# Sequence Changes in a Nanobody Modelled Against the Molybdopterin Synthase Sulfur Carrier Subunit

The target was the molybdopterin synthase sulfur carrier subunit from Synechococcus, a small protein that supplies sulfur during molybdenum cofactor synthesis. The binder was a nanobody of 123 residues. Both chains are numbered sequentially, so binder positions do not follow standard antibody numbering. All structures and outcomes below were computed: each shift in binding is a prediction, and none was measured.

Target sequence: MTTATVRVLLFGRLREEHGWRERRVELPRPATTAAQLQEALGIHCPGLRWAVNQDFAPPDHLLQPDDELAFLPPITGG

Starting nanobody sequence: QVQLQESGGGLVQAGGSLRLTCALSERDDYIERLGWFRQPPGKEREFVASLRWKDDSTHYTDSVKGRFTISRDNAENTLYLQMNSLKTEDTAVYYCAALVPPPGNPDVMKFYWGQGTQVTVSS

Computed backbone of the complex, before any changes:
């Protein structure tokens, strides 16, 4: 059995900073939270918000296989 | 595909230092990010530090900021983790990791892992 994956979506300036909009990403450990995956991917943005399956989620939300995780920079991002 | 080999682990007293080294194989793949994770006894693997291949920008988990430094040497295909002011809670198996799309499947980012090196910090 392989490690679970999730779909990661970047919005706003994160797309330009990272050079992609959507990727499927293997979780680095079996129990991975949204904030942990953000950290592992090197996505750092003050005021960042998370959405899982199109619903806002806290950073400690535990990701499930095939979840859609969106990183949403603040409205006034630069 | 990329292969990773850690070294430099060992037993050290609290307050001491160690430098971990990760040798990377020759790479045909695009590397997005290199990093270090660790697995403390009885716990799951956790992020420590990473370095973006493109621009060498670094990120650290809060508990190691100011004490650990990640760096690399492109000429030697080597990633380092300098660990200073070690604490007993830093005891873990440390893993080198690379985040890379697998060959022939650019839509997926996969973590490739080394075998791990044990770091033990005694009081």
């Amino acid at each position: 059995m392989t490690t679970a994956t999730v779909r990661v979506l970047l919005f706003g300036r994160l797309r330009e900073e990272h050079g992609w909009r959507e990727r499927r990403v293997e979780l680095p450990r079996p129990a991975t939270t949204a904030a942990q995956l953000q950290e592992a991917l090197g996505i750092h943005c003050p005021g960042l918000r998370w959405a899982v399956n199109q619903d806002f989620a806290p950073p400690d939300h535990l990701l499930q296989p095939d979840d859609e995780l969106a990183f949403l920079p603040p409205i006034t991002g630069g | 595909q990329v292969q990773l080999q850690e070294s430099g682990g060992g037993l050290v007293q609290a307050g001491g230092s160690l430098r971990l080294t990760c040798a990377l194989s020759e790479r045909d793949d695009y590397i997005e990010r290199l990093g270090w994770f660790r697995q403390p006894p009885g716990k799951e693997r956790e992020f420590v530090a990473s370095l973006r291949w493109k621009d060498d920008s670094t990120h650290y988990t809060d508990s190691v900021k100011g004490r650990f430094t990640i760096s690399r040497d492109n000429a030697e295909n080597t990633l380092y983790l300098q660990m200073n002011s070690l604490k007993t809670e830093d005891t873990a198996v440390y893993y080198c990791a690379a985040l890379v799309p697998p060959p022939g499947n650019p839509d997926v980012m996969k973590f490739y892992w080394g075998q791990g090196t044990q770091v033990t910090v005694s009081s």

In the starting model, CDR3 ran along the target strand R23 to E26. The backbones of D107 and M109 hydrogen-bonded to the target backbone, D107 at R24 and M109 at R24 and E26. The M109 side chain lay against target R23 and V25, K110 rested on E26, and F111 covered E26, P28 and A40 while its backbone also hydrogen-bonded to E26.

The other loops and the framework held the neighboring surface. In CDR1, E32 formed a salt bridge with target R23, and the R33 side chain lay over L41 and G42 and hydrogen-bonded to the backbone of L41. In CDR2, R52 reached the backbone of E17 and H59 met H44. Framework residues F37 and F47 sat against A40, with F47 also touching E39. E44 paired with R29, the R45 backbone hydrogen-bonded to R29, and W113 lay on P28.

Each round below compares a substitution with the baseline, meaning the best design up to that point.

## 1. D107N

The first substitution was D107N, in CDR3, and its predicted affinity was level with the baseline, which stayed in place. D107 met the target through a backbone-to-backbone hydrogen bond with R24, and N107 kept it. The swap removed a negative charge but left the size nearly unchanged. Because the modelled contact belonged to the backbone, the side chain probably mattered little.

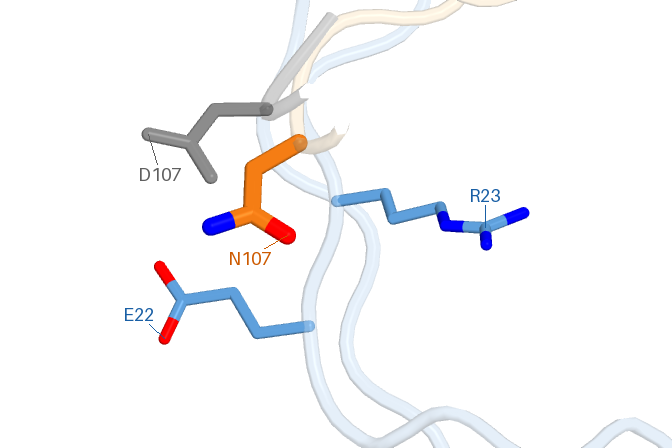
Close-up of D107N with target residues E22 and R23; the old side chain is gray, the new one orange and the target's residues blue. Only one of the repeated predictions is pictured each time, with dashes for its possible hydrogen bonds; the description keeps to bonds found in a majority of the models.

## 2. V108T

Round 2 tested V108T, one position along CDR3. No real change in binding was predicted, and the baseline was kept. Both V108 and T108 made only marginal contact with target R24. Elsewhere, H59 gained contact and a hydrogen bond with target E39, and M109 reached W20, while R33 lost its hydrogen bond to the L41 backbone. Valine and threonine are similar in size, which fits the flat result.

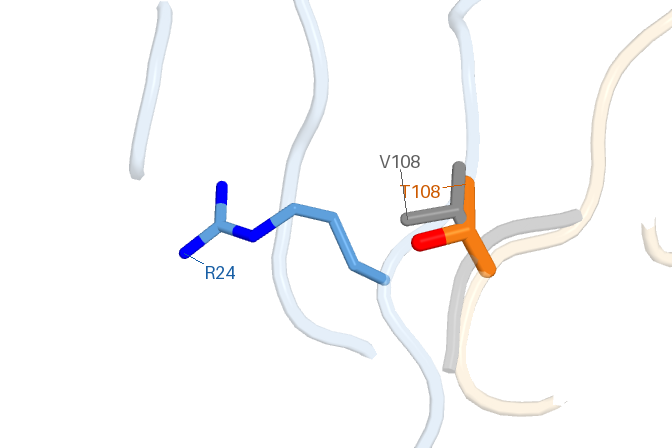
Close-up of V108T with target residue R24.

## 3. F111R

F111R put a long, positively charged side chain near the end of CDR3. It was predicted to bind far more weakly, so the baseline stood. F111 had covered target E26, P28 and A40, and its backbone had hydrogen-bonded to E26. The model could not place R111 with confidence, so no replacement contacts can be described. The likely problem was the loss of an aromatic surface over P28 and A40, which a charged group does not replace well.

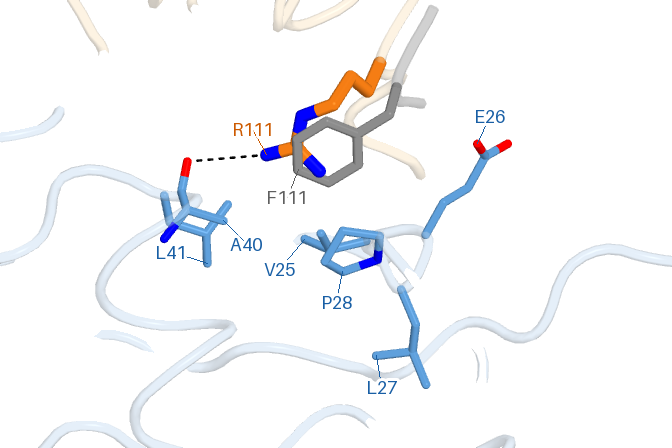
Close-up of F111R with target residues V25, E26, L27, P28, A40 and L41.

## 4. F111Y

At the same position, F111Y was expected to bind about as tightly as the baseline and was not carried forward. Y111 kept the backbone hydrogen bond to target E26 and the contacts with E26 and P28, but touched L27 instead of A40. R52 gained a hydrogen bond to the H18 backbone, and H59 and T61 both engaged E39, while R33 lost contact with G42. Tyrosine retains the aromatic ring, which probably explains why it was tolerated where arginine was not.

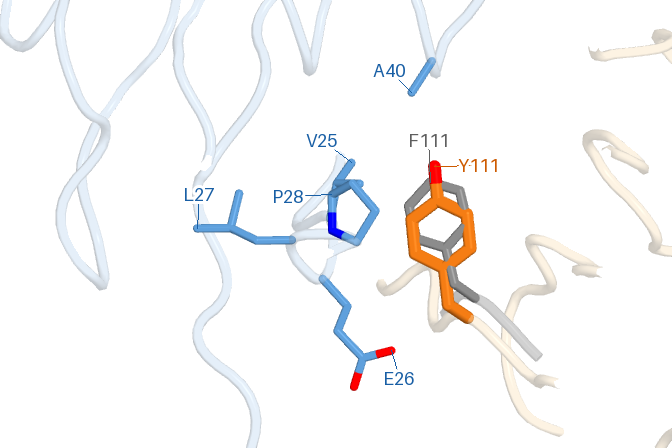
Close-up of F111Y with target residues V25, E26, L27, P28 and A40.

## 5. R33L

R33L exchanged a long, charged CDR1 side chain for a shorter, greasy one. Predicted affinity neither rose nor fell appreciably, and the baseline remained. R33 had lain over target L41 and G42 and hydrogen-bonded to the L41 backbone. L33 gave up that hydrogen bond but still covered both residues, and R52 gained a hydrogen bond to H18. Nonpolar contact with L41 may have offset the lost polar one.

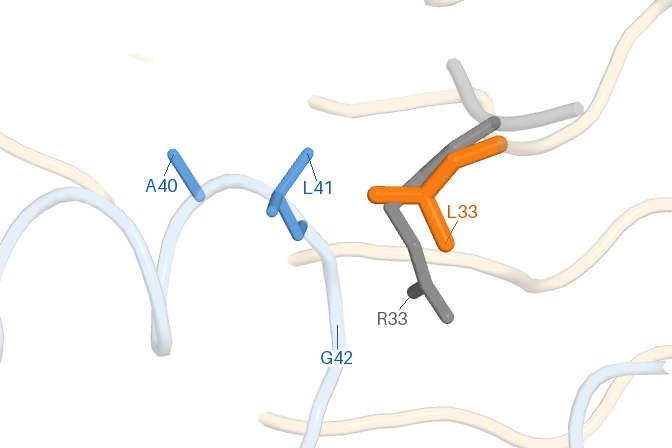
Close-up of R33L with target residues A40, L41 and G42.

## 6. R33M

R33M placed a flexible, nonpolar side chain at the same CDR1 position. It was predicted to be a weaker binder than the baseline, which was retained. M33 still touched target L41 but lost both G42 and the hydrogen bond to the L41 backbone. H59 also lost its hydrogen bond to H44. In partial compensation, E32 hydrogen-bonded to W20, R52 touched H18 and M109 reached W20. Since R33L had also lost the backbone hydrogen bond without a predicted penalty, the reduced coverage of G42 is a more likely contributor.

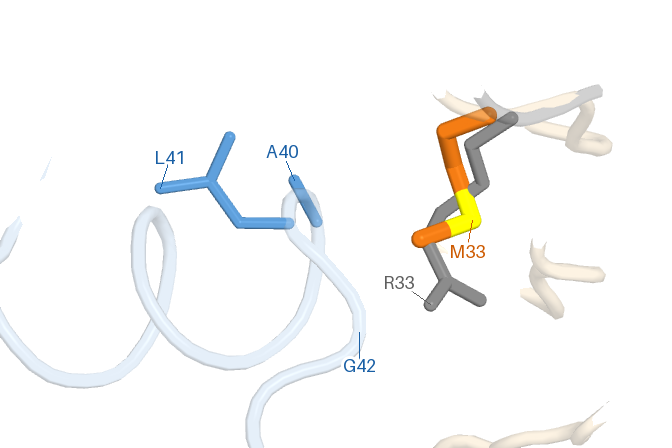
Close-up of R33M with target residues A40, L41 and G42.

## 7. M109L

M109L changed one nonpolar CDR3 side chain for another. The variant was expected to be a stronger binder, by a plain margin, and became the new baseline. L109 kept every listed contact of M109: the side chain against target R23 and V25, and the backbone hydrogen bonds with R24 and E26. Nearby, F111 moved its contact from A40 to L27, and R33 lost its hydrogen bond to the L41 backbone. These contacts do not explain the gain. Leucine is less flexible than methionine, which may have helped.

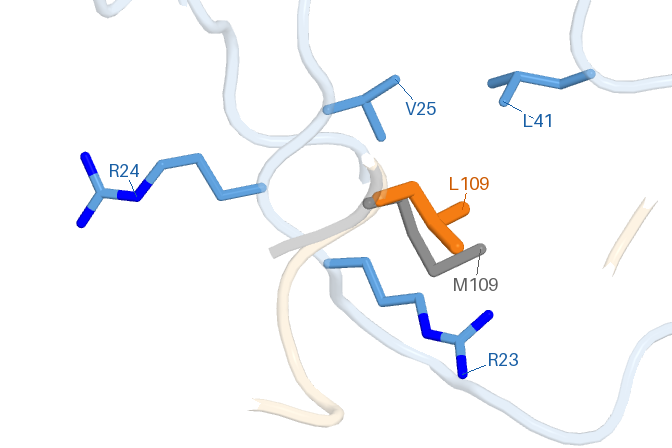
Close-up of M109L with target residues R23, R24, V25 and L41.

## 8. L99M

With L109 in place, L99M altered the first part of CDR3. Predicted affinity fell, and the baseline was unchanged. L99 had only grazed target A40 and L41, whereas M99 rested more firmly on L41. That local gain came with losses elsewhere: the R45 side chain no longer hydrogen-bonded to the P28 backbone, and F111 no longer touched L27. The longer side chain may have disturbed its surroundings, though the contacts alone do not settle the cause.

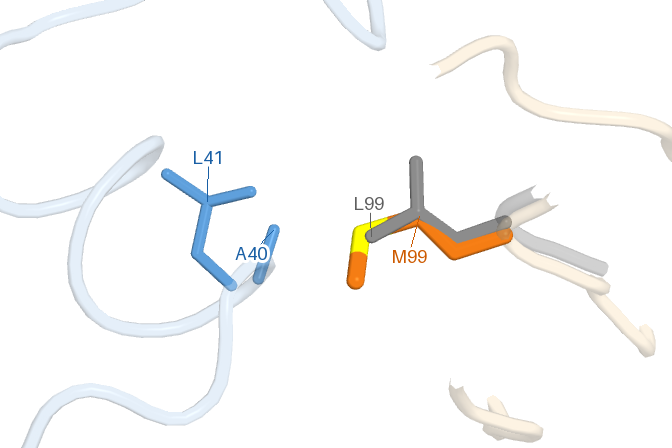
Close-up of L99M with target residues A40 and L41.

## 9. R33D

R33D replaced the CDR1 arginine with a short, negatively charged side chain. This variant was predicted to bind much more weakly and was set aside. In the baseline R33 had covered target L41 and G42; D33 made only slight contact with A40, L41 and G42. H59 lost its hydrogen bond to H44 and F111 its contact with L27, although K54 gained a hydrogen bond to the E17 backbone. A short, charged group probably covers this largely nonpolar patch poorly.

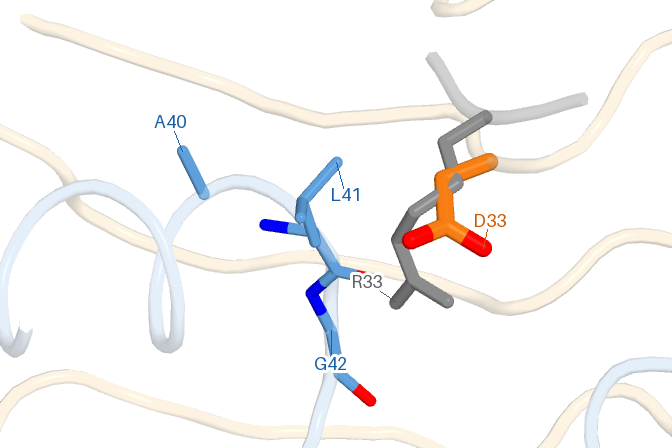
Close-up of R33D with target residues A40, L41 and G42.

## 10. L109I

L109I kept the side chain's atom count but moved its branch next to the backbone. A large drop in predicted affinity followed, and L109 stayed in the baseline. I109 retained both backbone hydrogen bonds, with target R24 and E26, and still touched R23, but it lost V25. R33 regained its hydrogen bond to the L41 backbone, L99 rested on L41, and F111 traded L27 for A40, while R45 lost its hydrogen bond to the P28 backbone. The changed side-chain shape is a plausible cause, since both methionine and leucine had reached V25.

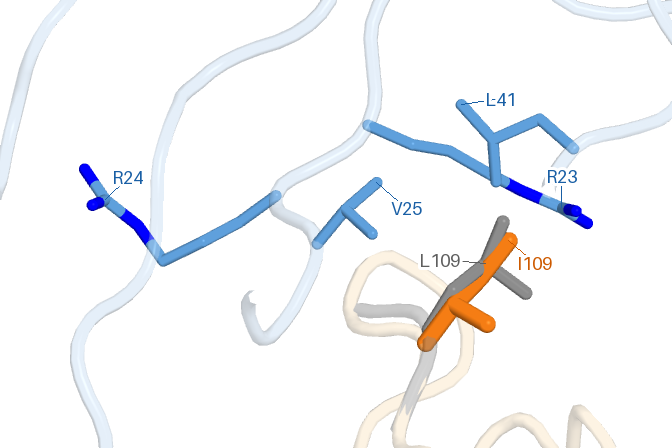
Close-up of L109I with target residues R23, R24, V25 and L41.

## 11. D107F

D107F introduced a large aromatic ring in place of a small acid. Binding was predicted to stay about the same, and the baseline did not move. F107 kept the backbone-to-backbone hydrogen bond with target R24, and its ring added no listed contact. As with D107N, the backbone seemed to do the work here.

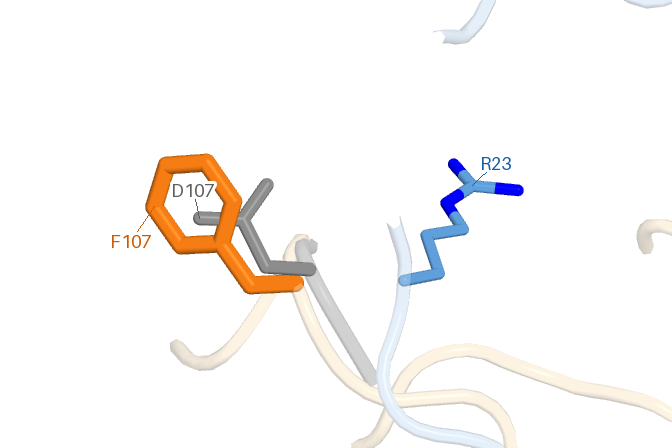
Close-up of D107F with target residue R23.

## 12. S57G

S57G removed a small polar side chain from CDR2. The expected binding strength was indistinguishable from the baseline, which was kept. Neither S57 nor G57 made a stable contact with the target, so a flat result is unsurprising.

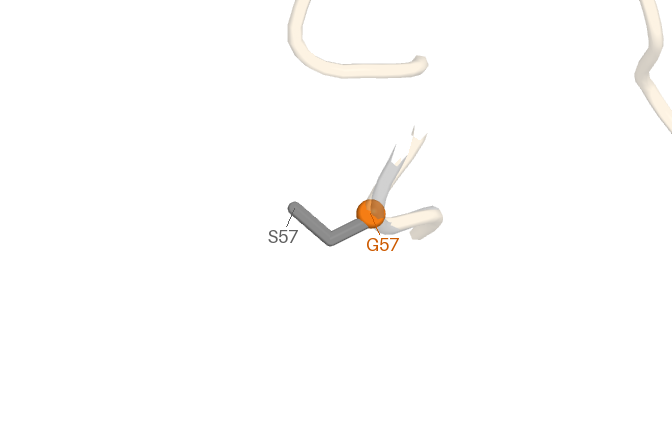
Close-up of S57G, with no target residue close enough to be drawn.

## 13. L99S

L99S put a small, polar side chain where CDR3 had a greasy one. It was predicted to be a far weaker binder, and L99 remained. The slight contact of L99 with target A40 and L41 disappeared. F111 gained A40, but F37 lost P28, F47 lost A40 and the R45 side chain lost its hydrogen bond to the P28 backbone. The loss of nonpolar bulk probably loosened the surrounding contacts.

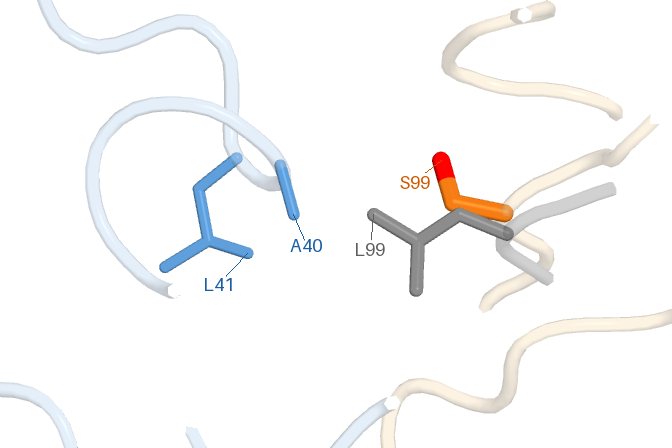
Close-up of L99S with target residues A40 and L41.

## 14. F111W

F111W enlarged the aromatic side chain late in CDR3. The model predicted clearly tighter binding, and W111 joined L109 in the baseline. F111 had touched target E26, L27 and P28; W111 touched E26, P28 and A40. It kept the backbone hydrogen bond to E26, and its side chain added one to the E26 backbone. T61 also hydrogen-bonded to E39. Tryptophan combines a broad aromatic surface with a polar N–H group, which probably suits this site.

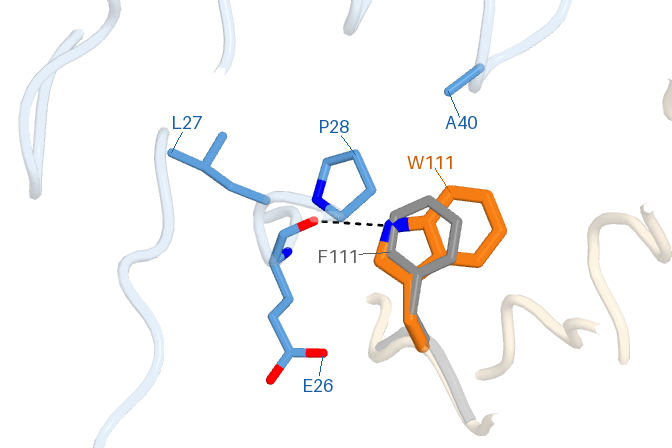
Close-up of F111W with target residues E26, L27, P28 and A40.

## 15. V108T

V108T was tried again, now beside L109 and W111. Predicted affinity once more showed no meaningful change, and V108 was kept. T108 rested more firmly on target R24 than V108 had, but this small gain in contact did not translate into a predicted benefit.

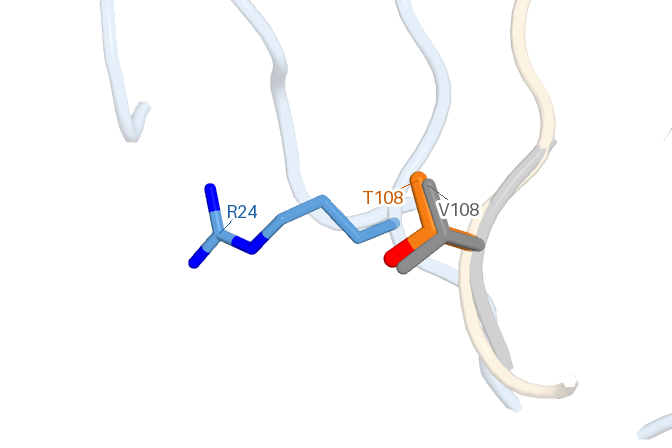
Close-up of V108T with target residue R24.

## 16. K110L

K110L replaced a positively charged CDR3 side chain with a nonpolar one. The result was a plain rise in predicted affinity, and L110 entered the baseline. K110 had formed a salt bridge with target E26; L110 lost that pairing but lay against the same residue. The contacts do not readily explain the gain. One possibility is that the lysine's charge was costly to bury, offsetting the benefit of the salt bridge.

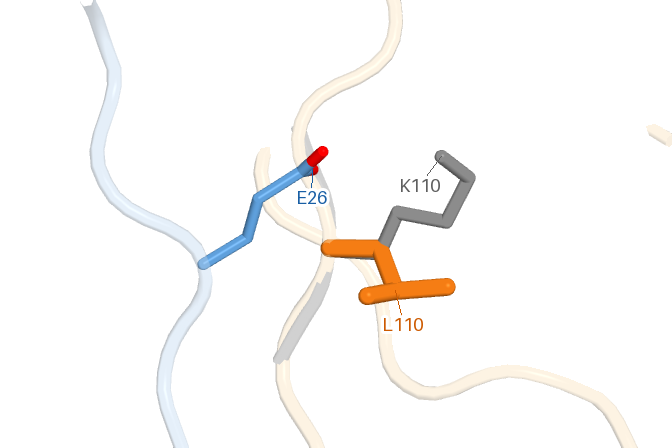
Close-up of K110L with target residue E26.

## 17. V108P

V108P brought a rigid residue into the middle of the CDR3 contact. Its predicted affinity matched that of the baseline, which stood. P108 rested on target R24, where V108 had made only slight contact. D107 also touched R24 but lost its backbone-to-backbone hydrogen bond there. The added contact may have balanced the lost bond.

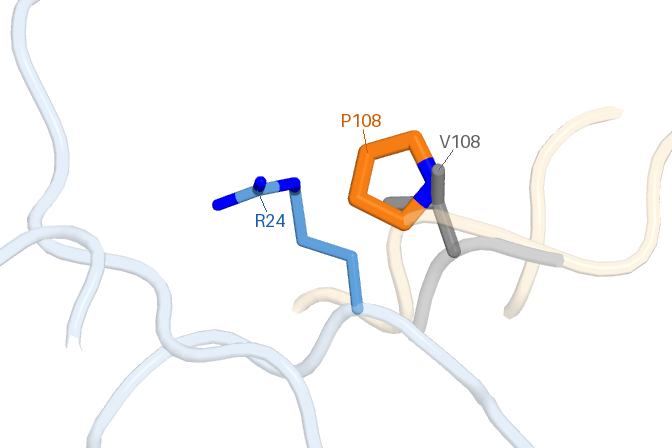
Close-up of V108P with target residue R24.

## 18. D107N

D107N returned in the context of L109, L110 and W111. Again it was expected to bind about as strongly as the baseline, and D107 was retained. N107 preserved the backbone-to-backbone hydrogen bond with target R24, so losing the acid's charge appeared to matter little in this setting too.

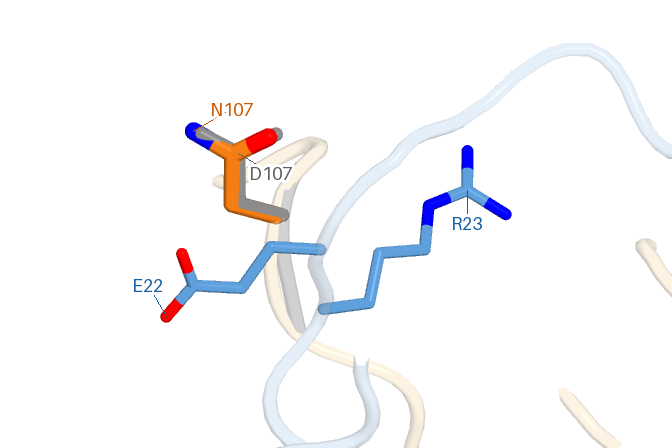
Close-up of D107N with target residues E22 and R23.

## 19. P106L

P106L exchanged a rigid CDR3 residue for a flexible, nonpolar one. No appreciable shift in binding was predicted, and P106 was kept. Both residues hydrogen-bonded to target R23 through their own backbone, which may explain why the side chain made little difference.

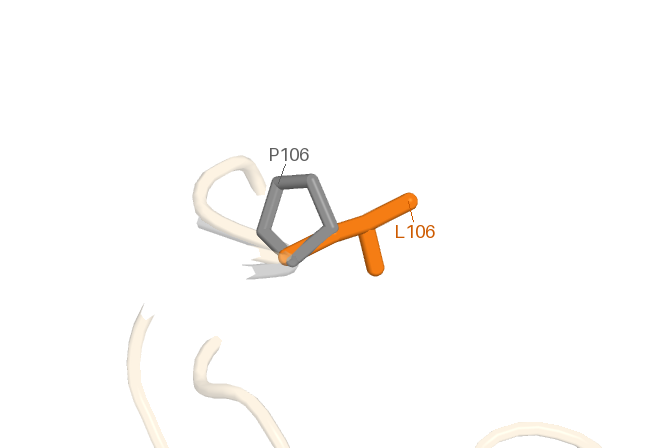
Close-up of P106L, with no target residue close enough to be drawn.

## The best design

The best design carried M109L, F111W and K110L, and was predicted to bind far more tightly than the starting nanobody.

Final nanobody sequence: QVQLQESGGGLVQAGGSLRLTCALSERDDYIERLGWFRQPPGKEREFVASLRWKDDSTHYTDSVKGRFTISRDNAENTLYLQMNSLKTEDTAVYYCAALVPPPGNPDVLLWYWGQGTQVTVSS

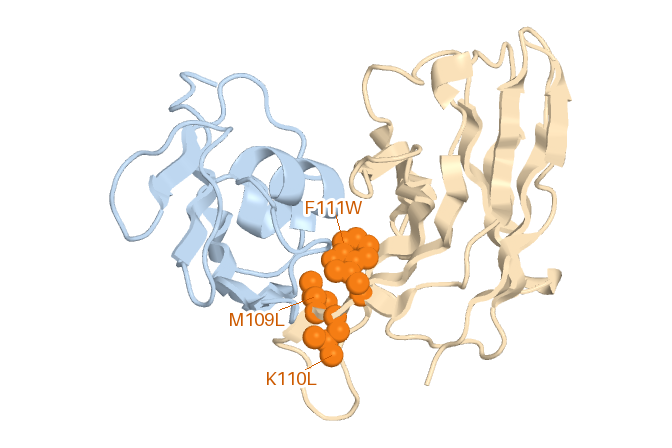
The whole final complex, with the target pale blue, the binder pale orange and the side chains that differ from the start shown as orange spheres.

## What this target wants from a binder

The predictions favor a CDR3 that lies along target residues R23 to E26, with its backbone hydrogen-bonded to the strand and well-shaped nonpolar side chains around it. Position 109 favors leucine, which was predicted to improve on methionine; isoleucine is best avoided. Position 111 favors a large aromatic residue over E26, P28 and A40. Tryptophan was predicted to be best, phenylalanine and tyrosine were about equal, and arginine was strongly disfavored. At position 110, leucine was preferred to lysine despite the lost salt bridge with E26.

Position 99 favors leucine near A40 and L41, even though its direct contact is slight: methionine was predicted to be worse and serine much worse. At position 33, arginine and leucine looked equivalent, methionine weaker and aspartate far weaker, so the side chain should cover L41 and G42, and a short acid should be avoided.

Positions 106, 107 and 108 tolerated every substitution tried, as did S57, which lies away from the target. They offer freedom rather than evident gains. The framework contacts around P28, R29, E39 and A40, along with E32, R52 and H59, were never altered directly. Keeping them is prudent, but their individual importance remains untested.